# Shaping a nanobody against an HxlR-type protein

The target was an HTH hxlR-type domain-containing protein from Actinomycetes.

Target sequence: MPDIEQICRGDVVTAGHLRDVLDRVGDKWSMLVISLLEHGPRRYGQLATDIPGISQRMLTVTLQRLERDGLVTRTSYPEIPPRVEYALSPLGASLQEPISALAQWAYAHKDEFLASRDRYDAKA

Starting nanobody, numbered sequentially along its chain: QVQLQESGGGLVQAGGSLRLSCAASGTNVRVFLMGWYRQAPGKERELVASITILFFPEYADSVKGRFTISRDNAKNTVYLQMNSLKPEDTAVYYCAVRAYGRRGGSPLEDYWGQGTQVTVSS

Here is the predicted structure of the unmutated complex.
Amino acid sequence: MPDIEQICRGDVVTAGHLRDVLDRVGDKWSMLVISLLEHGPRRYGQLATDIPGISQRMLTVTLQRLERDGLVTRTSYPEIPPRVEYALSPLGASLQEPISALAQWAYAHKDEFLASRDRYDAKA
Amino acid sequence: QVQLQESGGGLVQAGGSLRLSCAASGTNVRVFLMGWYRQAPGKERELVASITILFFPEYADSVKGRFTISRDNAKNTVYLQMNSLKPEDTAVYYCAVRAYGRRGGSPLEDYWGQGTQVTVSS
Repeated sequence: MPDIEQICRGDVVTAGHLRDVLDRVGDKWSMLVISLLEHGPRRYGQLATDIPGISQRMLTVTLQRLERDGLVTRTSYPEIPPRVEYALSPLGASLQEPISALAQWAYAHKDEFLASRDRYDAKA
Repeated sequence: QVQLQESGGGLVQAGGSLRLSCAASGTNVRVFLMGWYRQAPGKERELVASITILFFPEYADSVKGRFTISRDNAKNTVYLQMNSLKPEDTAVYYCAVRAYGRRGGSPLEDYWGQGTQVTVSS
């Protein structure tokens, strides 16, 4: 694993790739799509219905980014009408472990977060 | 290795309720997809409900509105609240989880419970 100094000193391709991966992990729409696809393949409409608050534009952009990065596959079945499904690739499935760790951490510290917010809001 | 402990099955009259529980345990186990399947005699095992680590549920059409899946990530436990039970809900119910084992290098695997009988009398 390259150290921080190596990344910062001008390995522009590696730094750009690392930033893109971090953007996917830190992007809530990408995380929600990846989590929903834990169930298995889904159609666009199913994802749009099941992610609260996502616009069609944002879902489309999110799926395109995930497909471009090799995290999601799009498959069109030659049916009438054509059936299109999105699924996790093996690489996309590997993100389930980091997402699970983050979710467990967030859940374990919920009370601390709520207490901190209450204290901050009381200063207002 | 992931071990599953199921509980909550039994005999109930039509219209009644049951709550199934399944706890996943193991050294450094990391669980994400959890769910319930059922198998009636002479039929194939079918999905009843599943729920992701971020709490997105999925239900079979036959149980939608009557069953509720939930999970407690701190306890690695999944629950199935079964209301308005019908005789056709009679089956062996199996807990299933998708998990990594002891460390991150282990393959992602599906683990199954031994099953618990649910019988709904008319």

Every structure and outcome here came from computed predictions, not from measurement.

## CDR2 and CDR1 along the target's helices

The first mutant changed the nanobody's leucine 54 to valine, phenylalanine 56 to asparagine and glutamate 58 to serine, all in CDR2. It scored below the starting design. Leu54 had rested on target Ser35, Phe56 had covered target Leu32, Ser35 and Leu36, and Glu58 had hydrogen-bonded to target His39 and paired with Arg42. The mutant could not be placed reliably, perhaps because it gave up both hydrophobic surface and a complementary charge.

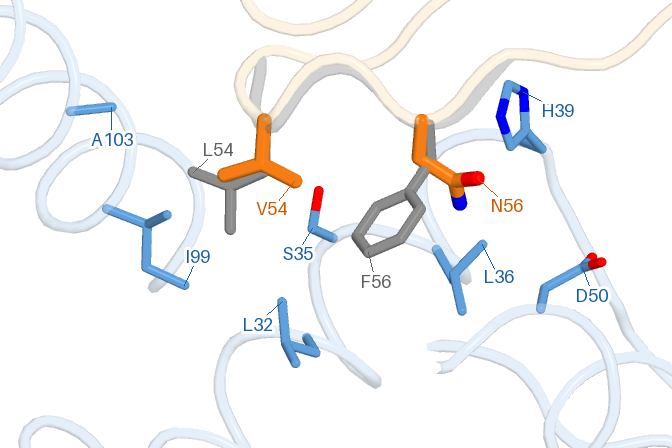
Phenylalanine 56 to asparagine and leucine 54 to valine, overlaid on the earlier pose near target Leu32, Ser35 and Leu36, with old side chains gray, new ones orange and target residues blue. Here and below, any dashes link polar atoms that lie close in one sampled model; only those that persist from model to model count as bonds in the text.

Next came arginine 30 to serine and phenylalanine 32 to tyrosine in CDR1, with threonine 52 to isoleucine in CDR2. Together they were predicted to impair binding. Arg30 had formed a salt bridge with target Glu97, Phe32 had lain against target Glu38 and Gln96, and Thr52 had hydrogen-bonded to target Ser35. No dependable pose emerged, but serine lacks arginine's charge and isoleucine lacks threonine's hydroxyl.

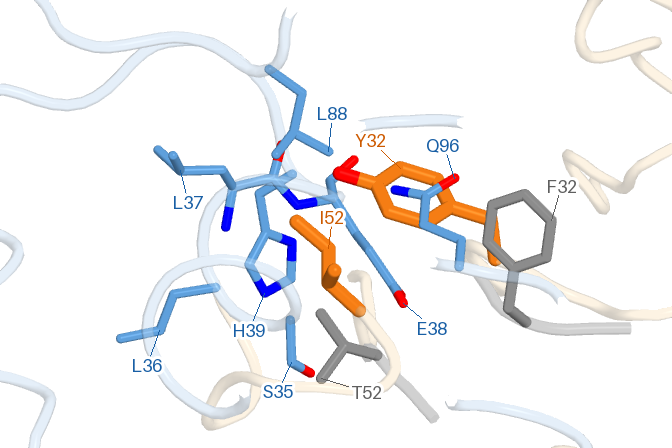
Phenylalanine 32 to tyrosine and threonine 52 to isoleucine, overlaid on the earlier pose near target Ser35, Glu38 and Gln96.

Leucine 33 to asparagine, serine 50 to glycine and arginine 98 to phenylalanine, one mutation per CDR, proved inferior by the score. Leu33 and Arg98 had only grazed the target around Glu38, whereas Ser50 had hydrogen-bonded to its His39. Losing that hydroxyl may have mattered, although the new geometry was uncertain.

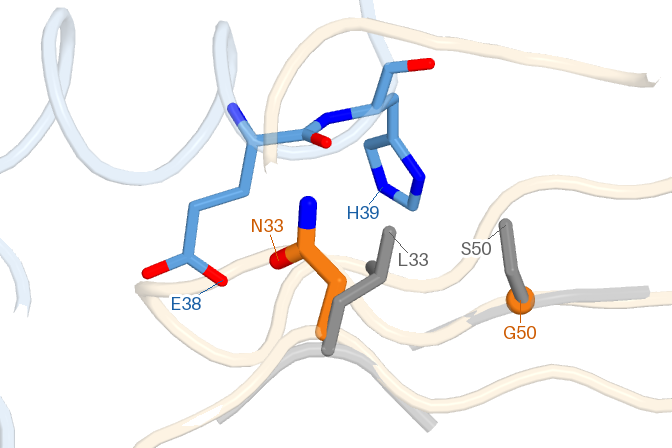
Leucine 33 to asparagine and serine 50 to glycine, overlaid on the earlier pose beside target Glu38 and His39.

Another mutant combined arginine 30 to lysine, phenylalanine 32 to lysine, proline 57 to leucine and glutamate 58 to asparagine. It too scored below the start, and its placement was unclear. Lysine preserved the charge at position 30, and Pro57 had hardly met target His39. Likelier costs were the loss of the ring against target Glu38 and of the acid facing target Arg42.

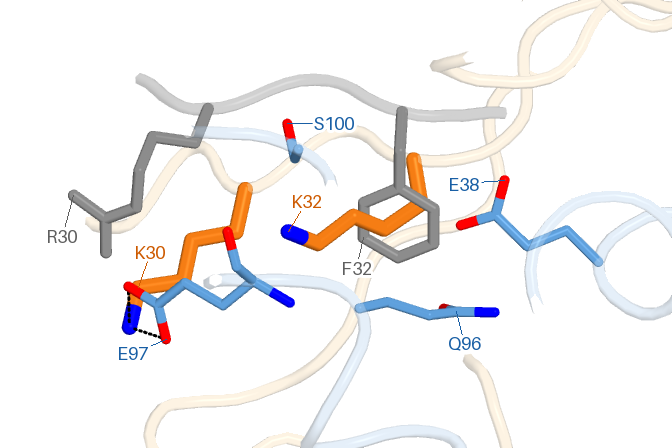
Phenylalanine 32 to lysine and arginine 30 to lysine, with target Glu38, Gln96 and Glu97.

Changing leucine 33 to alanine, leucine 54 to glycine and glycine 104 to leucine was predicted to impair binding. Leu33 had been marginal and Gly104, in CDR3, had lacked a steady partner, but Leu54 had leaned on target Ser35. Glycine there removes packing and can loosen a loop, a tentative explanation without a trustworthy pose.

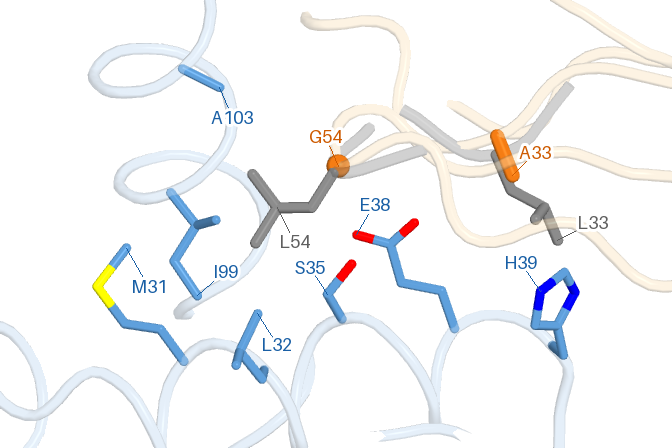
Leucine 54 to glycine and leucine 33 to alanine, overlaid on the earlier pose near target Ser35, Glu38 and His39.

## Around the target's Gln96 to Ala103

Isoleucine 53 to valine in CDR2 came with three CDR3 mutations: tyrosine 100 to phenylalanine, serine 106 to arginine and leucine 108 to alanine. This mutant scored above the start. Val53 kept isoleucine's contact with target Ser100 and added Ala103, while Phe100 stayed on target Glu97 and added Gln96. Slightly trimmed side chains may have seated better against this helix. Arg106 and Ala108 had no steady partners, but no mutation was tested alone. All four were carried forward in the best design so far.

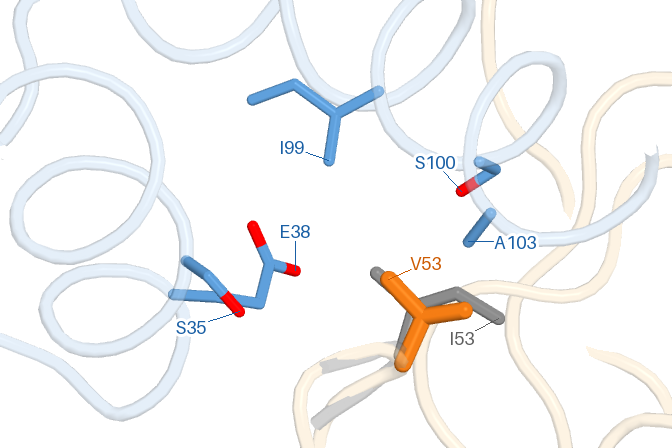
Isoleucine 53 to valine, with target Ile99, Ser100 and Ala103.

On that background, arginine 30 to glycine, phenylalanine 32 to asparagine and leucine 33 to serine scored far below the best design so far. Arg30 had paired with target Glu97 and touched Ala101, while Phe32 and Leu33 both lay against target Glu38. Shrinking all three may have stripped too much surface from CDR1, though the model offered no firm arrangement to inspect.

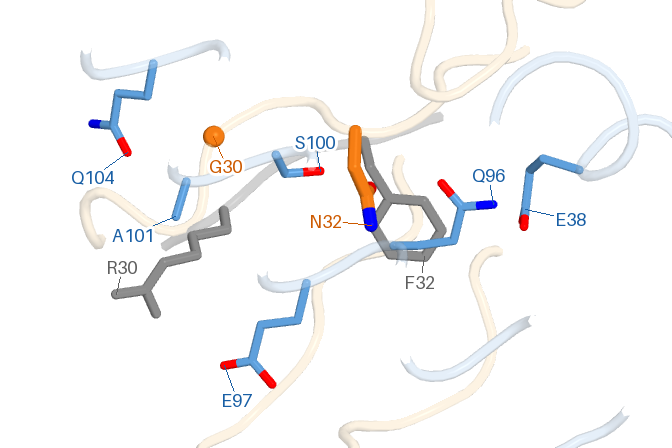
Arginine 30 to glycine and phenylalanine 32 to asparagine, overlaid on the earlier pose near target Glu38, Gln96 and Glu97.

## Around the target's Glu38, His39 and Arg42

The next mutant carried phenylalanine 32 to asparagine, glutamate 58 to aspartate and arginine 103 to glycine. It was far inferior by the score, with no settled pose. It removed the ring from target Glu38 and Gln96 and shortened the acid that had hydrogen-bonded to target His39. Arg103, in CDR3, had made no lasting contact, so any part it played was unexplained.

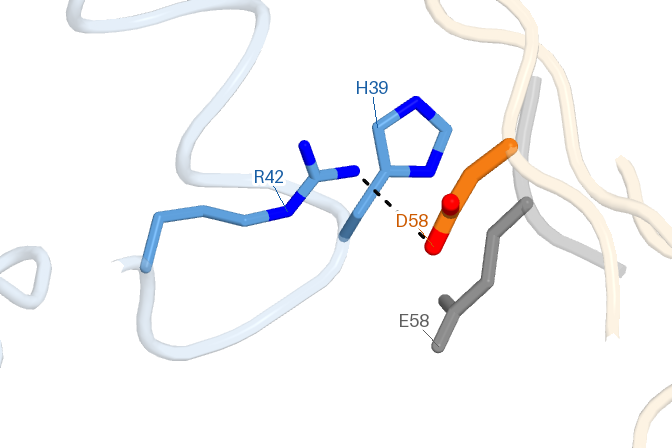
Glutamate 58 to aspartate, with target His39 and Arg42.

Leucine 33 to isoleucine, proline 57 to threonine, glutamate 58 to aspartate and glycine 104 to proline were together predicted to impair binding. Leu33 and Glu58 had engaged target Glu38 and His39 respectively, while Pro57 and Gly104 only brushed the surface. Removing one proline and adding another could have reshaped two loops, but the pose was too uncertain to tell.

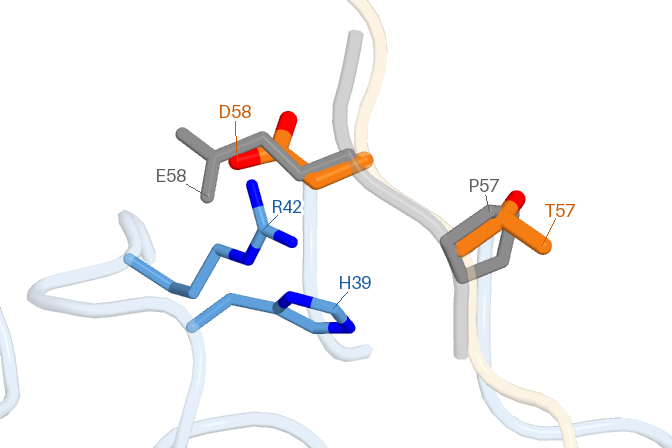
Glutamate 58 to aspartate and proline 57 to threonine, beside target His39 and Arg42.

With arginine 30 to glycine, phenylalanine 32 to asparagine and glutamate 58 to aspartate, the nanobody scored far below the best design so far. It could not be positioned with confidence. Glycine could not replace Arg30's salt bridge to target Glu97, and the partners of target Glu38 and His39 changed at the same time, so the cost could not be assigned.

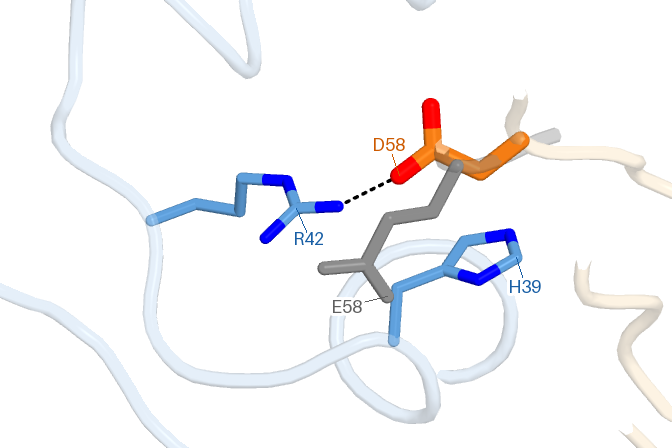
Glutamate 58 to aspartate, near target His39 and Arg42.

Then came leucine 33 to phenylalanine, leucine 54 to histidine and phenylalanine 56 to leucine, predicted to impair binding greatly. Leu54 and Phe56 had shared the patch around target Leu32 and Ser35, which a more polar histidine and a smaller leucine might cover poorly. A ring at position 33 might also have crowded target Glu38. No reliable pose was available to check either idea.

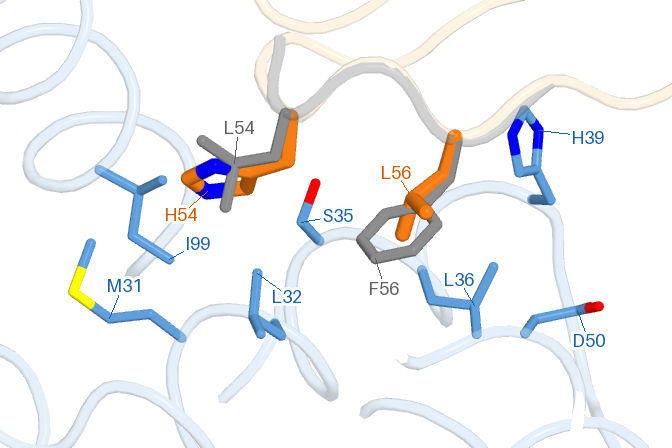
Leucine 54 to histidine and phenylalanine 56 to leucine, overlaid on the earlier pose near target Leu32, Ser35 and Leu36.

Valine 29 to phenylalanine, phenylalanine 32 to asparagine and glutamate 58 to aspartate gave a mutant that was superior by the score, and it became the best design so far. Where Phe32 had simply packed, the amide of Asn32 hydrogen-bonded to target Glu38 and Gln96. Asp58 stayed against target His39, trading the hydrogen bond there for a salt bridge to Arg42. At target Glu97, the nanobody gained a backbone hydrogen bond from Gly105 and lost packing from Arg30.

Phe29, in CDR1, had no steady partner. Yet the same Asn32 and Asp58 had appeared in two mutants that scored very poorly, each with Val29 and with an arginine replaced by glycine. Context evidently mattered, in a way the contacts did not explain.

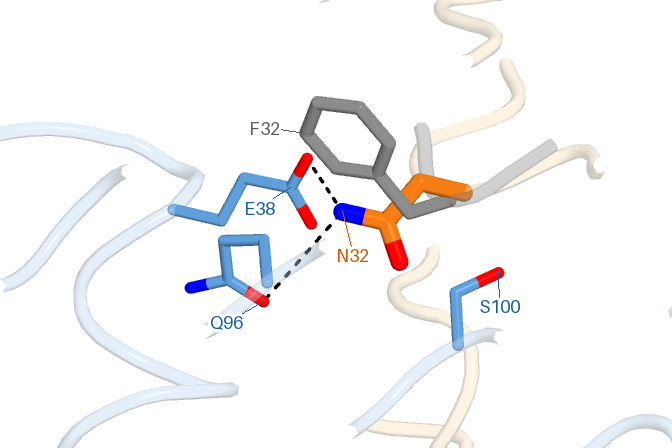
Phenylalanine 32 to asparagine, with target Glu38, Gln96 and Ser100.

## The tip of CDR2

Leucine 33 to histidine, valine 53 to leucine, leucine 54 to glutamine and glycine 105 to arginine scored far below this new best design. The original residues had all made contact: Leu33 with target Glu38, Val53 with target Ser100 and Ala103, Leu54 with target Ser35 and Ile99, and Gly105 with target Glu97. The new pose was unresolved, but a polar glutamine beside Ile99 and added bulk elsewhere were plausible liabilities.

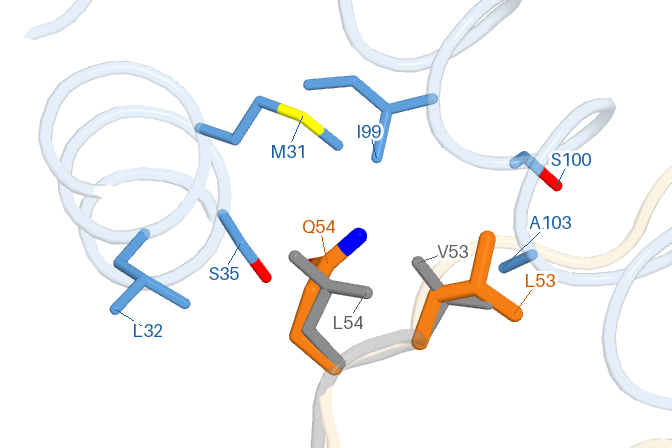
Leucine 54 to glutamine and valine 53 to leucine, overlaid on the earlier pose near target Ser35, Ile99 and Ala103.

A mutant with threonine 52 to aspartate, valine 53 to asparagine and phenylalanine 56 to leucine was far inferior by the score. Thr52 had hydrogen-bonded to target Ser35, and aspartate may have brought a repelling charge near target Glu38. The other mutations made a nonpolar contact polar and took the ring off target Leu32 and Leu36. Without a convincing pose, any of the three could have been responsible.

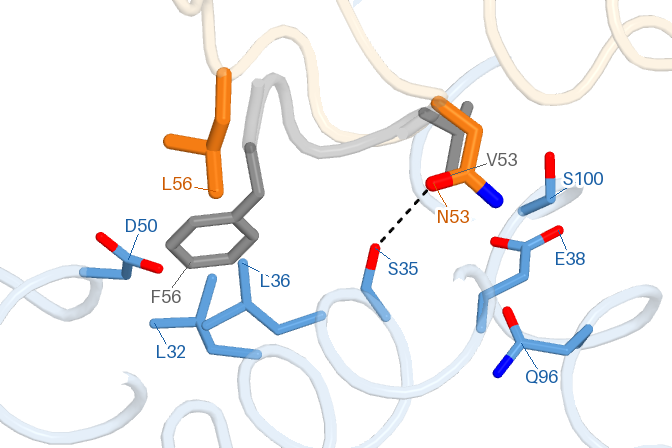
Valine 53 to asparagine and phenylalanine 56 to leucine, with target Leu32, Leu36 and Ser100.

## CDR1 and its neighbours in CDR3

Returning asparagine 32 to phenylalanine, along with leucine 33 to isoleucine, proline 57 to threonine and proline 107 to glycine, was predicted to impair binding sharply. The ring still lay against target Glu38 and Gln96 but could not supply the amide's hydrogen bonds. Ile33 only skimmed target Glu38, and Gly105 lost its bond to target Glu97. Nanobody positions 57 and 107 remained peripheral, so the missing hydrogen bonds seemed the likeliest cause.

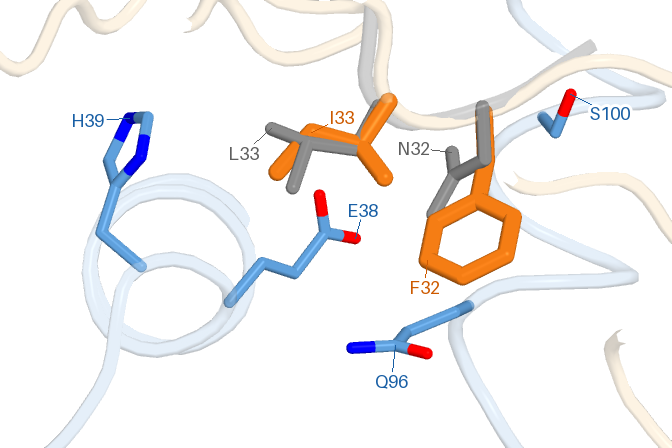
Asparagine 32 to phenylalanine and leucine 33 to isoleucine, with target Glu38, His39 and Gln96.

Arginine 30 to proline, leucine 33 to threonine and glycine 104 to proline scored below the best design so far. Pro30 made a backbone hydrogen bond to target Ser100 and still touched Gln104, but arginine's salt bridge to Glu97 was gone. Thr33 scarcely reached target Glu38, Val53 left target Ala103, and Gly105 lost its bond. New contacts, including Pro104 on target Leu88 and Ala93 and a salt bridge from Arg98 to target Glu38, apparently did not compensate.

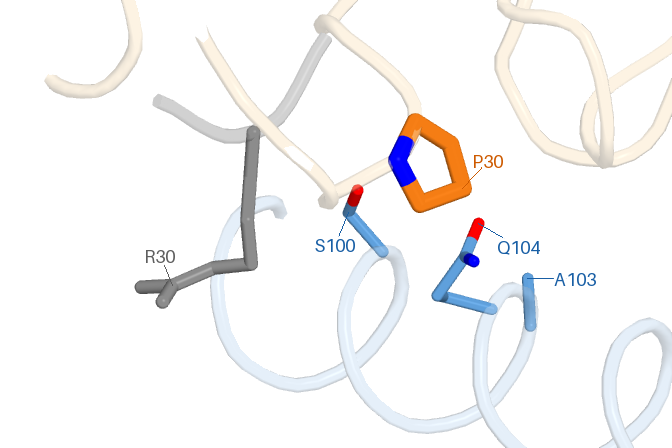
Arginine 30 to proline, with the old binder overlaid on the new pose near target Ser100, Ala103 and Gln104.

The combination of leucine 33 to serine, phenylalanine 55 to glycine and arginine 98 to lysine was predicted to improve binding, and all three were kept. Ser33 hydrogen-bonded to target Glu38 where leucine had only packed, and a hydroxyl plausibly suited that carboxylate better. Position 55 had no steady contact just before or after the change, and Lys98 stayed as marginal as arginine. Elsewhere, Thr52 reached target Glu38, Phe56 reached target Ile51, and framework Asn73 hydrogen-bonded to target Tyr107. Serine alone could not be credited, particularly as it had appeared earlier in a poorly scoring mutant.

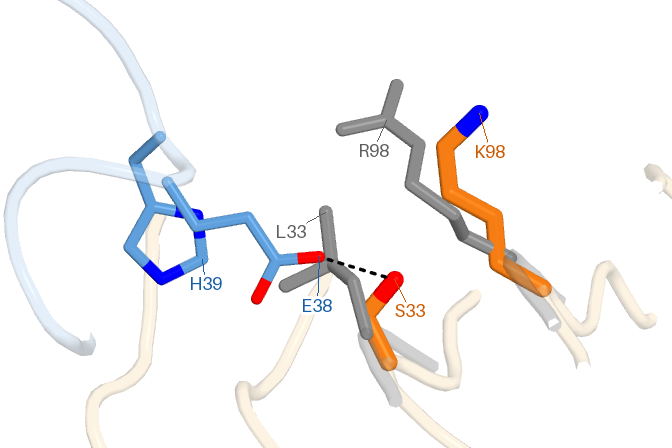
Leucine 33 to serine and arginine 98 to lysine, beside target Glu38 and His39.

Asparagine 28 to glycine, arginine 30 to glycine and glutamate 109 to tyrosine made a mutant that was inferior by the score. Positions 28 and 109 had no stable partners in either form. Arg30 had stretched across target Ser100, Ala101 and Gln104, and glycine kept none of that packing. The nanobody's Phe100 exchanged target Gln96 for Ala101, while Asn32 and Gly105 lost hydrogen bonds to target Glu38 and Glu97 respectively. The long arginine may have helped to hold neighbouring contacts in place.

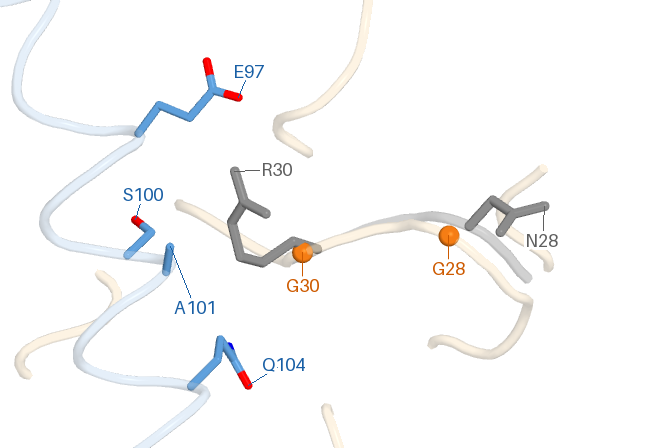
Arginine 30 to glycine and asparagine 28 to glycine, with target Ser100, Ala101 and Gln104.

## The whole interface

The best design overall was the one that had gained Ser33, Gly55 and Lys98: QVQLQESGGGLVQAGGSLRLSCAASGTNFRVNSMGWYRQAPGKERELVASITVLGFPDYADSVKGRFTISRDNAKNTVYLQMNSLKPEDTAVYYCAVKAFGRRGGRPAEDYWGQGTQVTVSS

It also retained Phe29, Asn32, Val53, Asp58, Phe100, Arg106 and Ala108. It scored far above the start, although its interface was predicted with only moderate confidence.

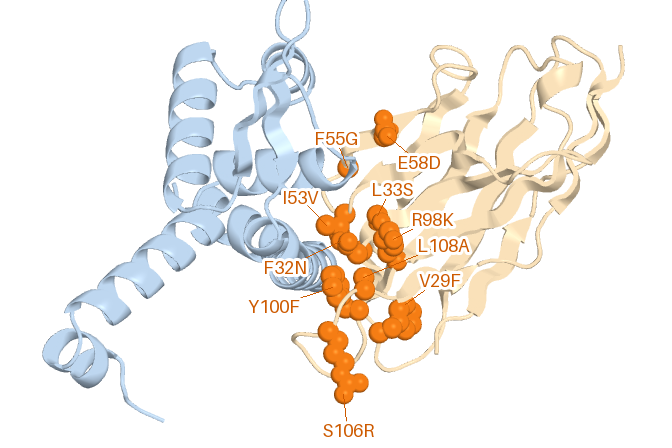
The final complex, with the target pale blue, the binder pale orange and side chains that differ from the start as orange spheres.

So what did this target want? Because mutations came in groups, each preference was an inference. In CDR2, the predictions favored nonpolar packing: a compact Val53 on target Ser100 and Ala103, an aliphatic Leu54 among target Met31, Leu32 and Ile99, and an aromatic Phe56 over target Leu32, Leu36 and Ile51.

Beside that patch, they favored short polar partners: Asn32 and Ser33 for target Glu38, Ser50 for target His39, Thr52 for target Ser35, and an acid at position 58 for target Arg42. Along the target helix from Gln96 to Tyr107, they favored the nanobody's long Arg30, aromatic Phe100, and hydrogen bonds from Asn73 and the backbone of Gly105.

The predictions disfavored combinations that replaced Arg30, made position 53 or 54 polar, removed the ring at position 56, or took the hydroxyl from position 50 or 52.